Client: An arginine stands out on the helical face of my target, a ferritin-like domain-containing protein from Sulfitobacter. It hydrogen-bonds to both a tyrosine and the backbone of my 76-residue minibinder.

The target sequence is: MQVISFNEMYISELQEARSFEAQLIRALPDMIAKAGDPDLKQALKTHQSETRGHLEHVTEILRRHEASLEEHKDHSMERLLSEADKWADMIEDRDQRDAGIIASAQRIEHYEMAVYGTLAAWAKQLGLGEDEKDLRAILTEEQAADKKLTMLAEKEINPSAT

The starting binder is: DAAFDAARDLLRLYGFTKPDARFRELYDAARGNGSDFDFSDFDEEDFDILLVITDADSPEGKRYFAARQAYRRERR

Modelled complex:
């Protein structure tokens, strides 16, 4: 698609958000299986449920705009997930591997926070109050997931990995 | 049935592209404990579907993950 308006910028970015949520849903079972610490597994399973909800919400926003659900593959997420696999596969020690999984997961969360923050601000500028409300709710959940991972890293995982 | 219809719609939303008949096969087999799976005709998407519809911590989920890792090793 050639972008010719601010609204088309917004729709294109939403389409990439749908792509990265679908990619993450498909990748989370691997991360959960590779995680050793029970609390980390549970945090990832909780995030899996949230990610399914985020995909549904972003898809519904796109449908309200009568926008295509096809293509606009997010290449950034593809690379982040590829690197997460590489890290998890090359770290032999369970506790160190869990620290690596958290590091990868937090990189993903911060990427999503950047995108949803941008989308919420653009929705506000376009006067799209329902979209903005939905996007800010997603952003809040991503921020909470990131904080949970930081707490696990500092309190449990990193001390055990050293 | 209604449970399968919901699962199929979610799988399409997640970006999976298999025909409905294949979704049904995988869904029914995963519900039937998965002990009789023949993985010899599976591709990457078949494994990814199984992994998405199965609890990763279950015995079935662990078996599917091991099979998918074996599949990936053979392709390297």

Consultant: That is target R52. Near it lie the nonpolar I25, P29, I32 and L55, among charged residues such as R26, D30, K41 and K45. Every structure and binding effect I describe is computed, not measured in a laboratory.

Client: The starting binder is our running best. Where does a mutant with F to N at position 16 stand against it?

Consultant: Far behind, by prediction. Binder F16 sits in a loop and rests against target R26. With asparagine, no reliable bound arrangement emerges. An aromatic ring can lie along an arginine, and a short amide probably cannot replace that surface.

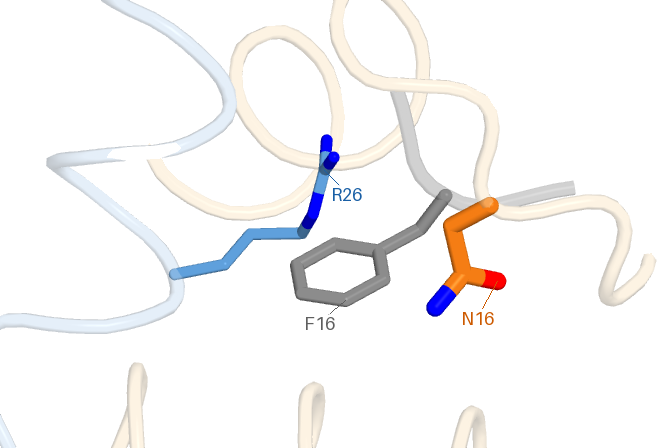
F to N at position 16 beside target R26, with the mutant overlaid on the earlier pose, the old side chain gray, the new one orange and the target's residues blue. Dashes in these pictures mark polar contacts in a single prediction; the text follows the consensus of the predictions, so the two can differ.

Client: What would you expect F to M at position 65 to do to binding, if anything?

Consultant: Probably weaken it. From the binder's fourth helix, F65 covers target D30, A33 and K34, whereas methionine reaches only D30. Binder A56 picks up target P29, but binder Y14 stops leaning on target R52, and binder R72 loses its salt bridge to D30. The broad ring seems to span this patch better than a slender chain.

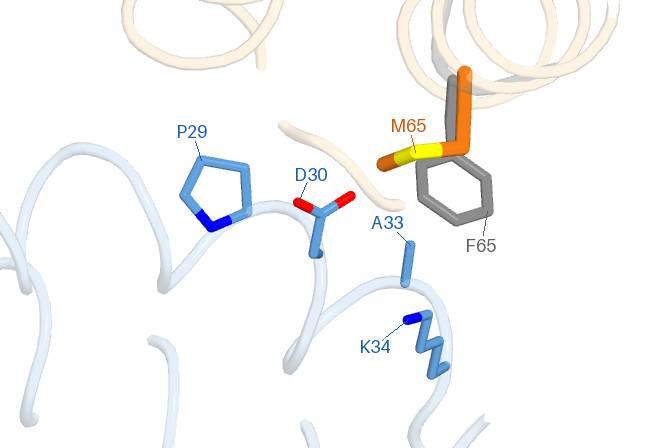
F to M at position 65, with target P29, D30, A33 and K34.

Client: Does Y to W at position 14 disrupt association with the target?

Consultant: Yes, it is predicted to weaken it. Y14, in the binder's first helix, nestles against target I25, R52 and L55, hydrogen-bonds to R52, and bonds to R26 through its own backbone. Tryptophan keeps the packing but loses those hydrogen bonds. It lacks the hydroxyl, and its bulk may shift the backbone.

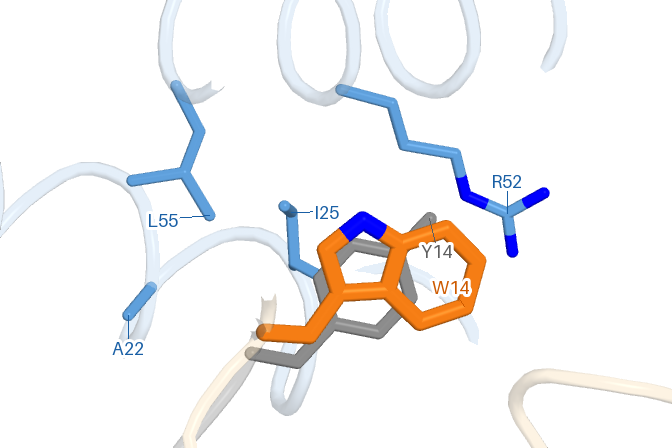
Y to W at position 14, with target A22, I25, R52 and L55.

Client: Is binding enhanced by L to Y at position 51?

Consultant: No, predicted binding is greatly diminished. L51, in the binder's third helix, lies against target P29. The tyrosine mutant has no dependable docking position, so I cannot point to new contacts. The longer, rigid side chain may simply not fit.

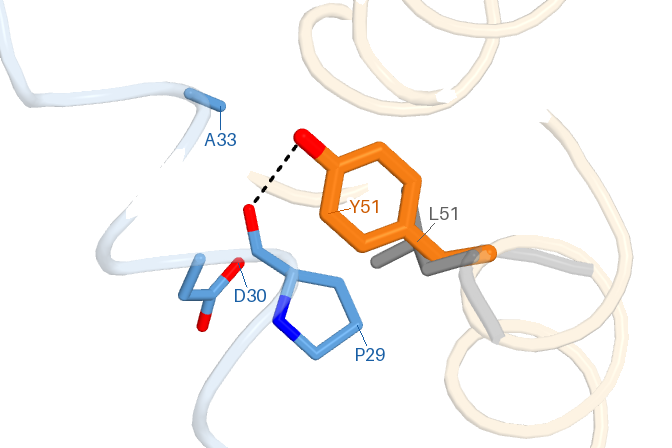
L to Y at position 51, with target P29, D30 and A33.

Client: How does V to Q at position 52 compare with the running best?

Consultant: It comes out ahead in the prediction. Binder V52, also in the third helix, offers only a backbone hydrogen bond to target R52. Glutamine keeps that and adds side-chain bonds to R52 and the backbone of target I25.

There are costs: binder L51 leaves target P29, A56 leaves I32, F65 leaves D30, and binder R72 nears the like-charged target K34. The new hydrogen bonds apparently outweigh them, and Q52 is carried forward.

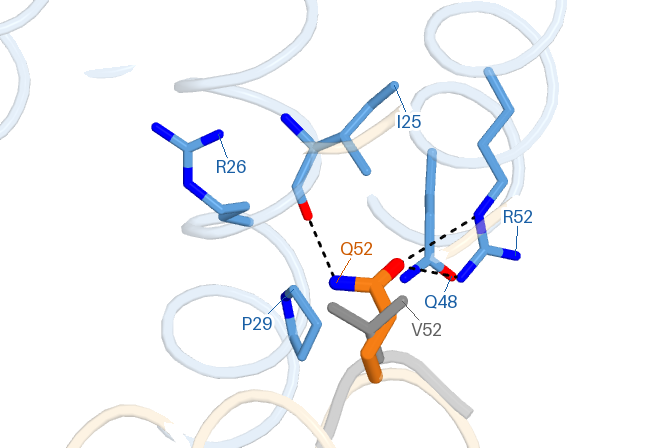
V to Q at position 52, with target I25, R26, P29, Q48 and R52.

Client: What should R to K at position 68 do to binding strength?

Consultant: Probably strengthen it. R68, in the binder's fourth helix, forms a salt bridge with target D30. Lysine preserves the bridge and also fits against that residue, while binder F65 regains its own contact there. Binder D48 moves close to D30 too, an unfavorable pairing of acids, but the snugger fit seems to prevail. K68 joins the running best.

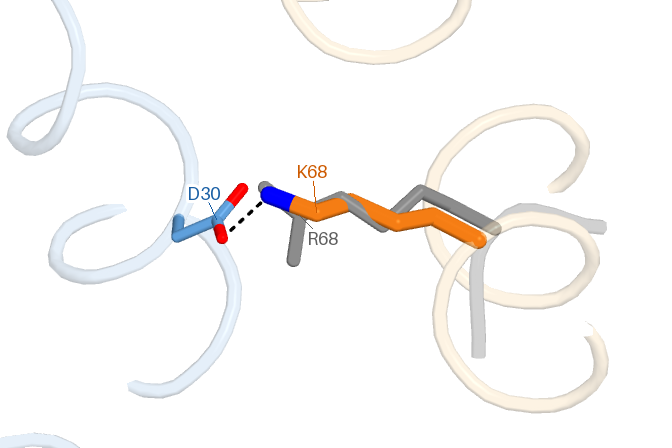
R to K at position 68, with target D30.

Client: Does L to W at position 13 disrupt the association?

Consultant: Yes, severely, according to the prediction. L13, in the binder's first helix, touches target L55 and T59, and so does tryptophan. The contacts therefore don't explain the drop, though the large ring could be hard to accommodate.

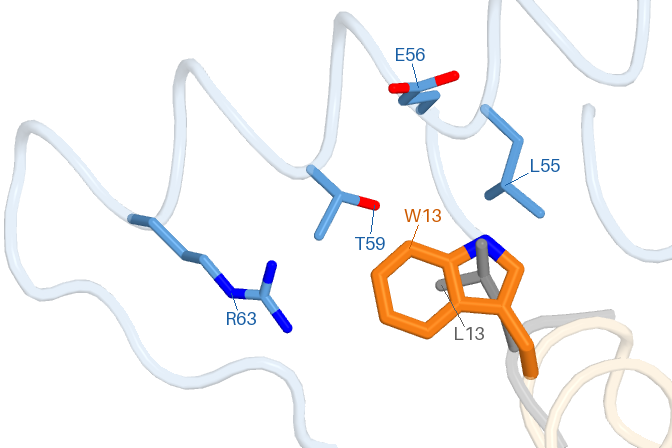
L to W at position 13, with target L55, E56, T59 and R63.

Client: Does F to T at position 16 enhance binding?

Consultant: No, modelled binding falls sharply. Threonine makes no lasting contact with the target, leaving R26 without its aromatic partner. Binder Q52 settles against target I25 and binder A56 against I32, without making up the loss. As with asparagine, a small polar residue seems to offer too little surface.

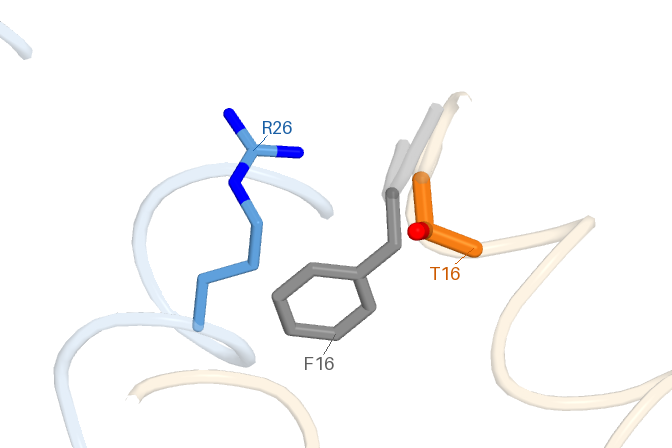
F to T at position 16, with target R26.

Client: Where does R to K at position 72 stand?

Consultant: Level with the running best, as predicted. R72, in the binder's fourth helix, now bridges to target D85 while sitting near the positive K34. Lysine reproduces both the attraction and the repulsion, which may be why little moves. R72 stays.

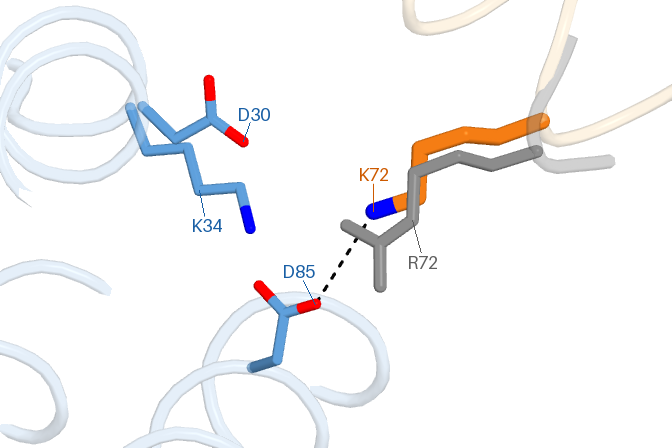
R to K at position 72, with target D30, K34 and D85.

Client: What do you expect from G to P at position 34?

Consultant: Probably no effect on binding. Neither residue makes a stable target contact from this binder loop. Elsewhere, binder A56 gains contact with target I32, and binder Y14 loses its hydrogen bond to target R52. Those shifts may offset each other, and G34 remains.

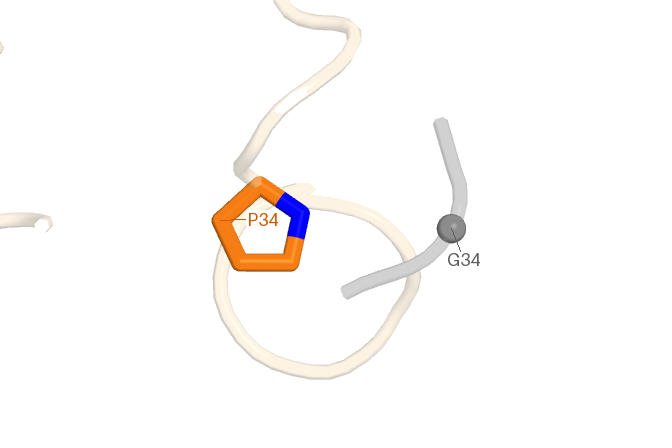
G to P at position 34, with the old binder overlaid on the new pose and no target residue near enough to draw.

Client: Does A to V at position 56 disrupt association?

Consultant: No, it is predicted to promote it. A56, in a binder loop, only grazes target I32 and A33. Valine sits firmly against both and reaches P29 as well. Its extra methyl groups plausibly fill a nonpolar patch that alanine leaves mostly uncovered. The running best now includes V56.

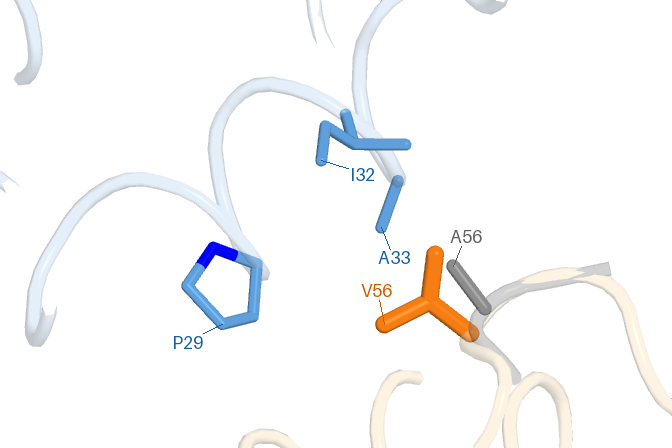
A to V at position 56, with target P29, I32 and A33.

Client: Is binding enhanced by F to R at position 16?

Consultant: No, the computed binding is much diminished. Like phenylalanine, arginine lies along target R26, and it even hydrogen-bonds to that residue's backbone, but it brings positive charges together. Binder Q52 also loses its hydrogen bonds to target R52, and binder L13 slips off target T59. Taken with asparagine and threonine, this suggests the position needs a broad, uncharged face, and reach alone is not enough.

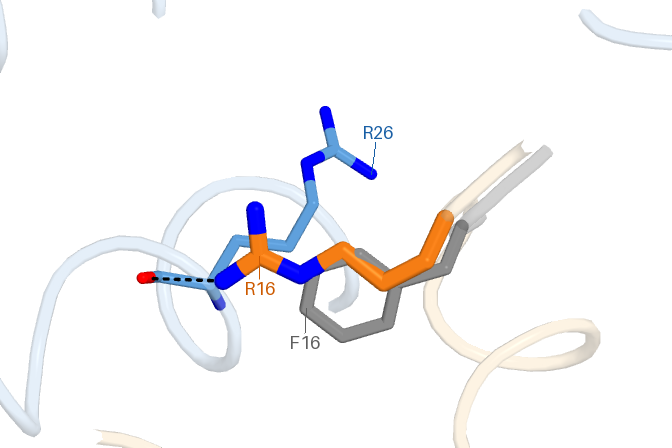
F to R at position 16, with target R26.

Client: How does R to Y at position 76 rank?

Consultant: Its predicted binding is about even with the running best. R76, the binder's last residue, forms a salt bridge with target D89, while tyrosine finds no consistent partner. A bridge at a presumably mobile, water-exposed chain end may be worth little. The change is not kept.

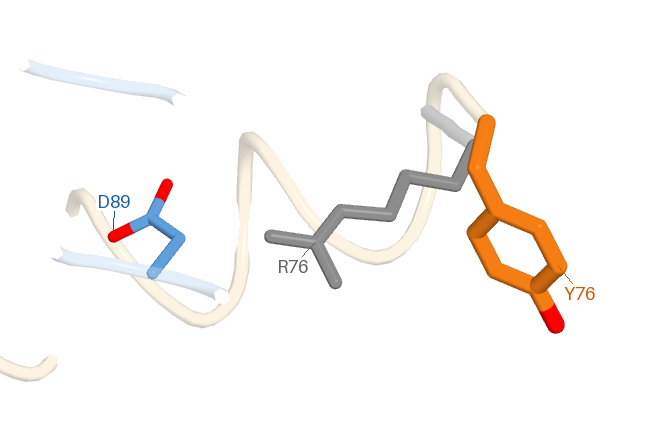
R to Y at position 76, with target D89.

Client: What might D to N at position 48 do to binding?

Consultant: Probably nothing. D48, in the binder's third helix, sits near the like-charged target D30. Asparagine removes that repulsion and only brushes D30. I infer that the repulsion is mild, perhaps because binder K68 is nearby. D48 stays.

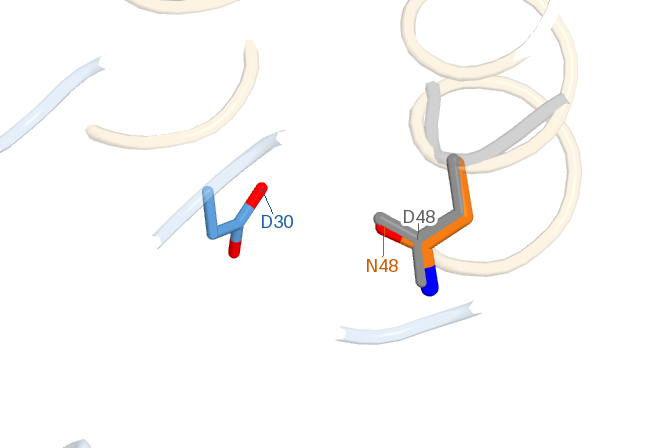
D to N at position 48, with target D30.

Client: With V56 now in place, does R to K at position 72 disrupt association?

Consultant: No, predicted association is essentially unaffected. This time lysine makes only glancing contact with target D85, giving up arginine's salt bridge but also escaping the repulsion from target K34. These may cancel, or both may be minor. R72 is retained.

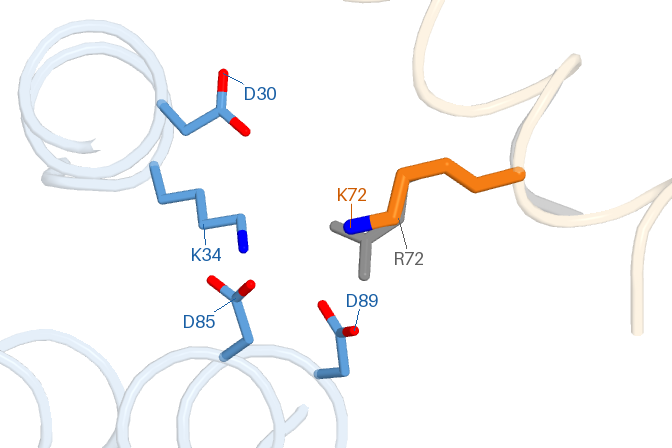
R to K at position 72, with target D30, K34, D85 and D89.

Client: Is binding enhanced by K to Q at position 68?

Consultant: No, it is expected to be diminished. Glutamine scarcely reaches target D30, losing both lysine's close fit and its salt bridge. Binder R72 takes up a bridge to D30, and binder D48 is no longer close to it, yet that does not compensate. Comparing arginine, lysine and glutamine suggests that position 68 benefits from both a positive charge and a close fit.

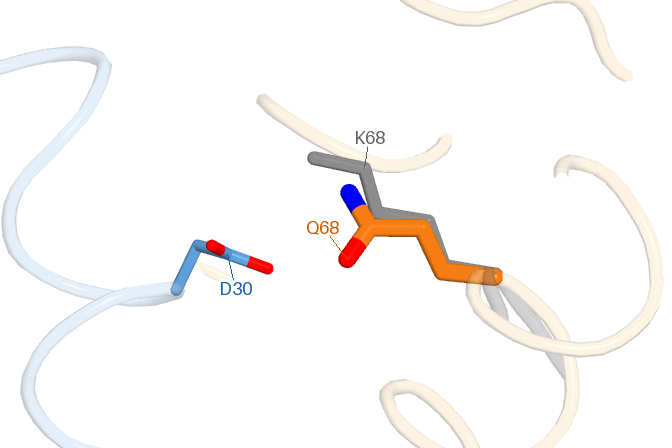
K to Q at position 68, with target D30.

Client: Which design is best overall?

Consultant: The one combining V to Q at position 52, A to V at position 56 and R to K at position 68. It is predicted to bind far better than the start, with a confidently modelled interface.

Its sequence is: DAAFDAARDLLRLYGFTKPDARFRELYDAARGNGSDFDFSDFDEEDFDILLQITDVDSPEGKRYFAAKQAYRRERR

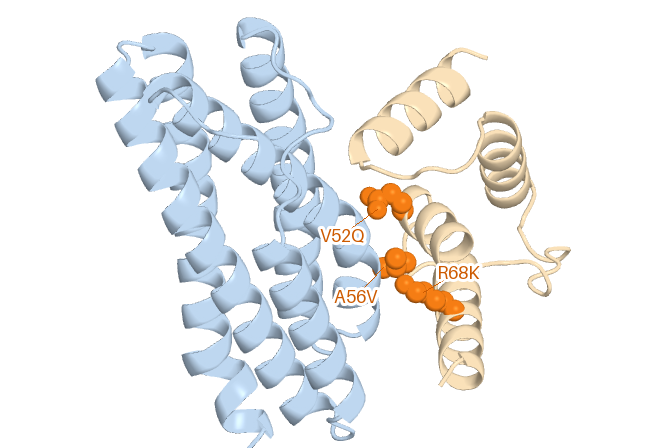
The whole final complex, with the target pale blue, the binder pale orange and the side chains that differ from the start as orange spheres.

Client: So what does this target want from a binder?

Consultant: The predictions favor aromatic residues at particular spots: binder F16 against target R26, F65 across target D30, A33 and K34, and Y14 against target I25, R52 and L55. Y14 keeps its backbone bond to R26 in the final model, although its bond to R52 is absent. They also favor compact nonpolar side chains, with binder L13 on target L55 and T59, and V56 on target P29, I32 and A33.

Among polar groups, they favor binder Q52, hydrogen-bonding to target R52 and the I25 backbone, and binder K68, paired with target D30. Binder D55 and D57 form salt bridges with target K45, and D57 with K41 as well, but no mutant tests their importance. Binder positions 34, 48, 72 and 76 tolerate the changes tried.

What the predictions advise avoiding in the binder is tryptophan at 13 or 14, tyrosine at 51, methionine at 65, loss of the charge at 68, and small polar or positive residues at 16.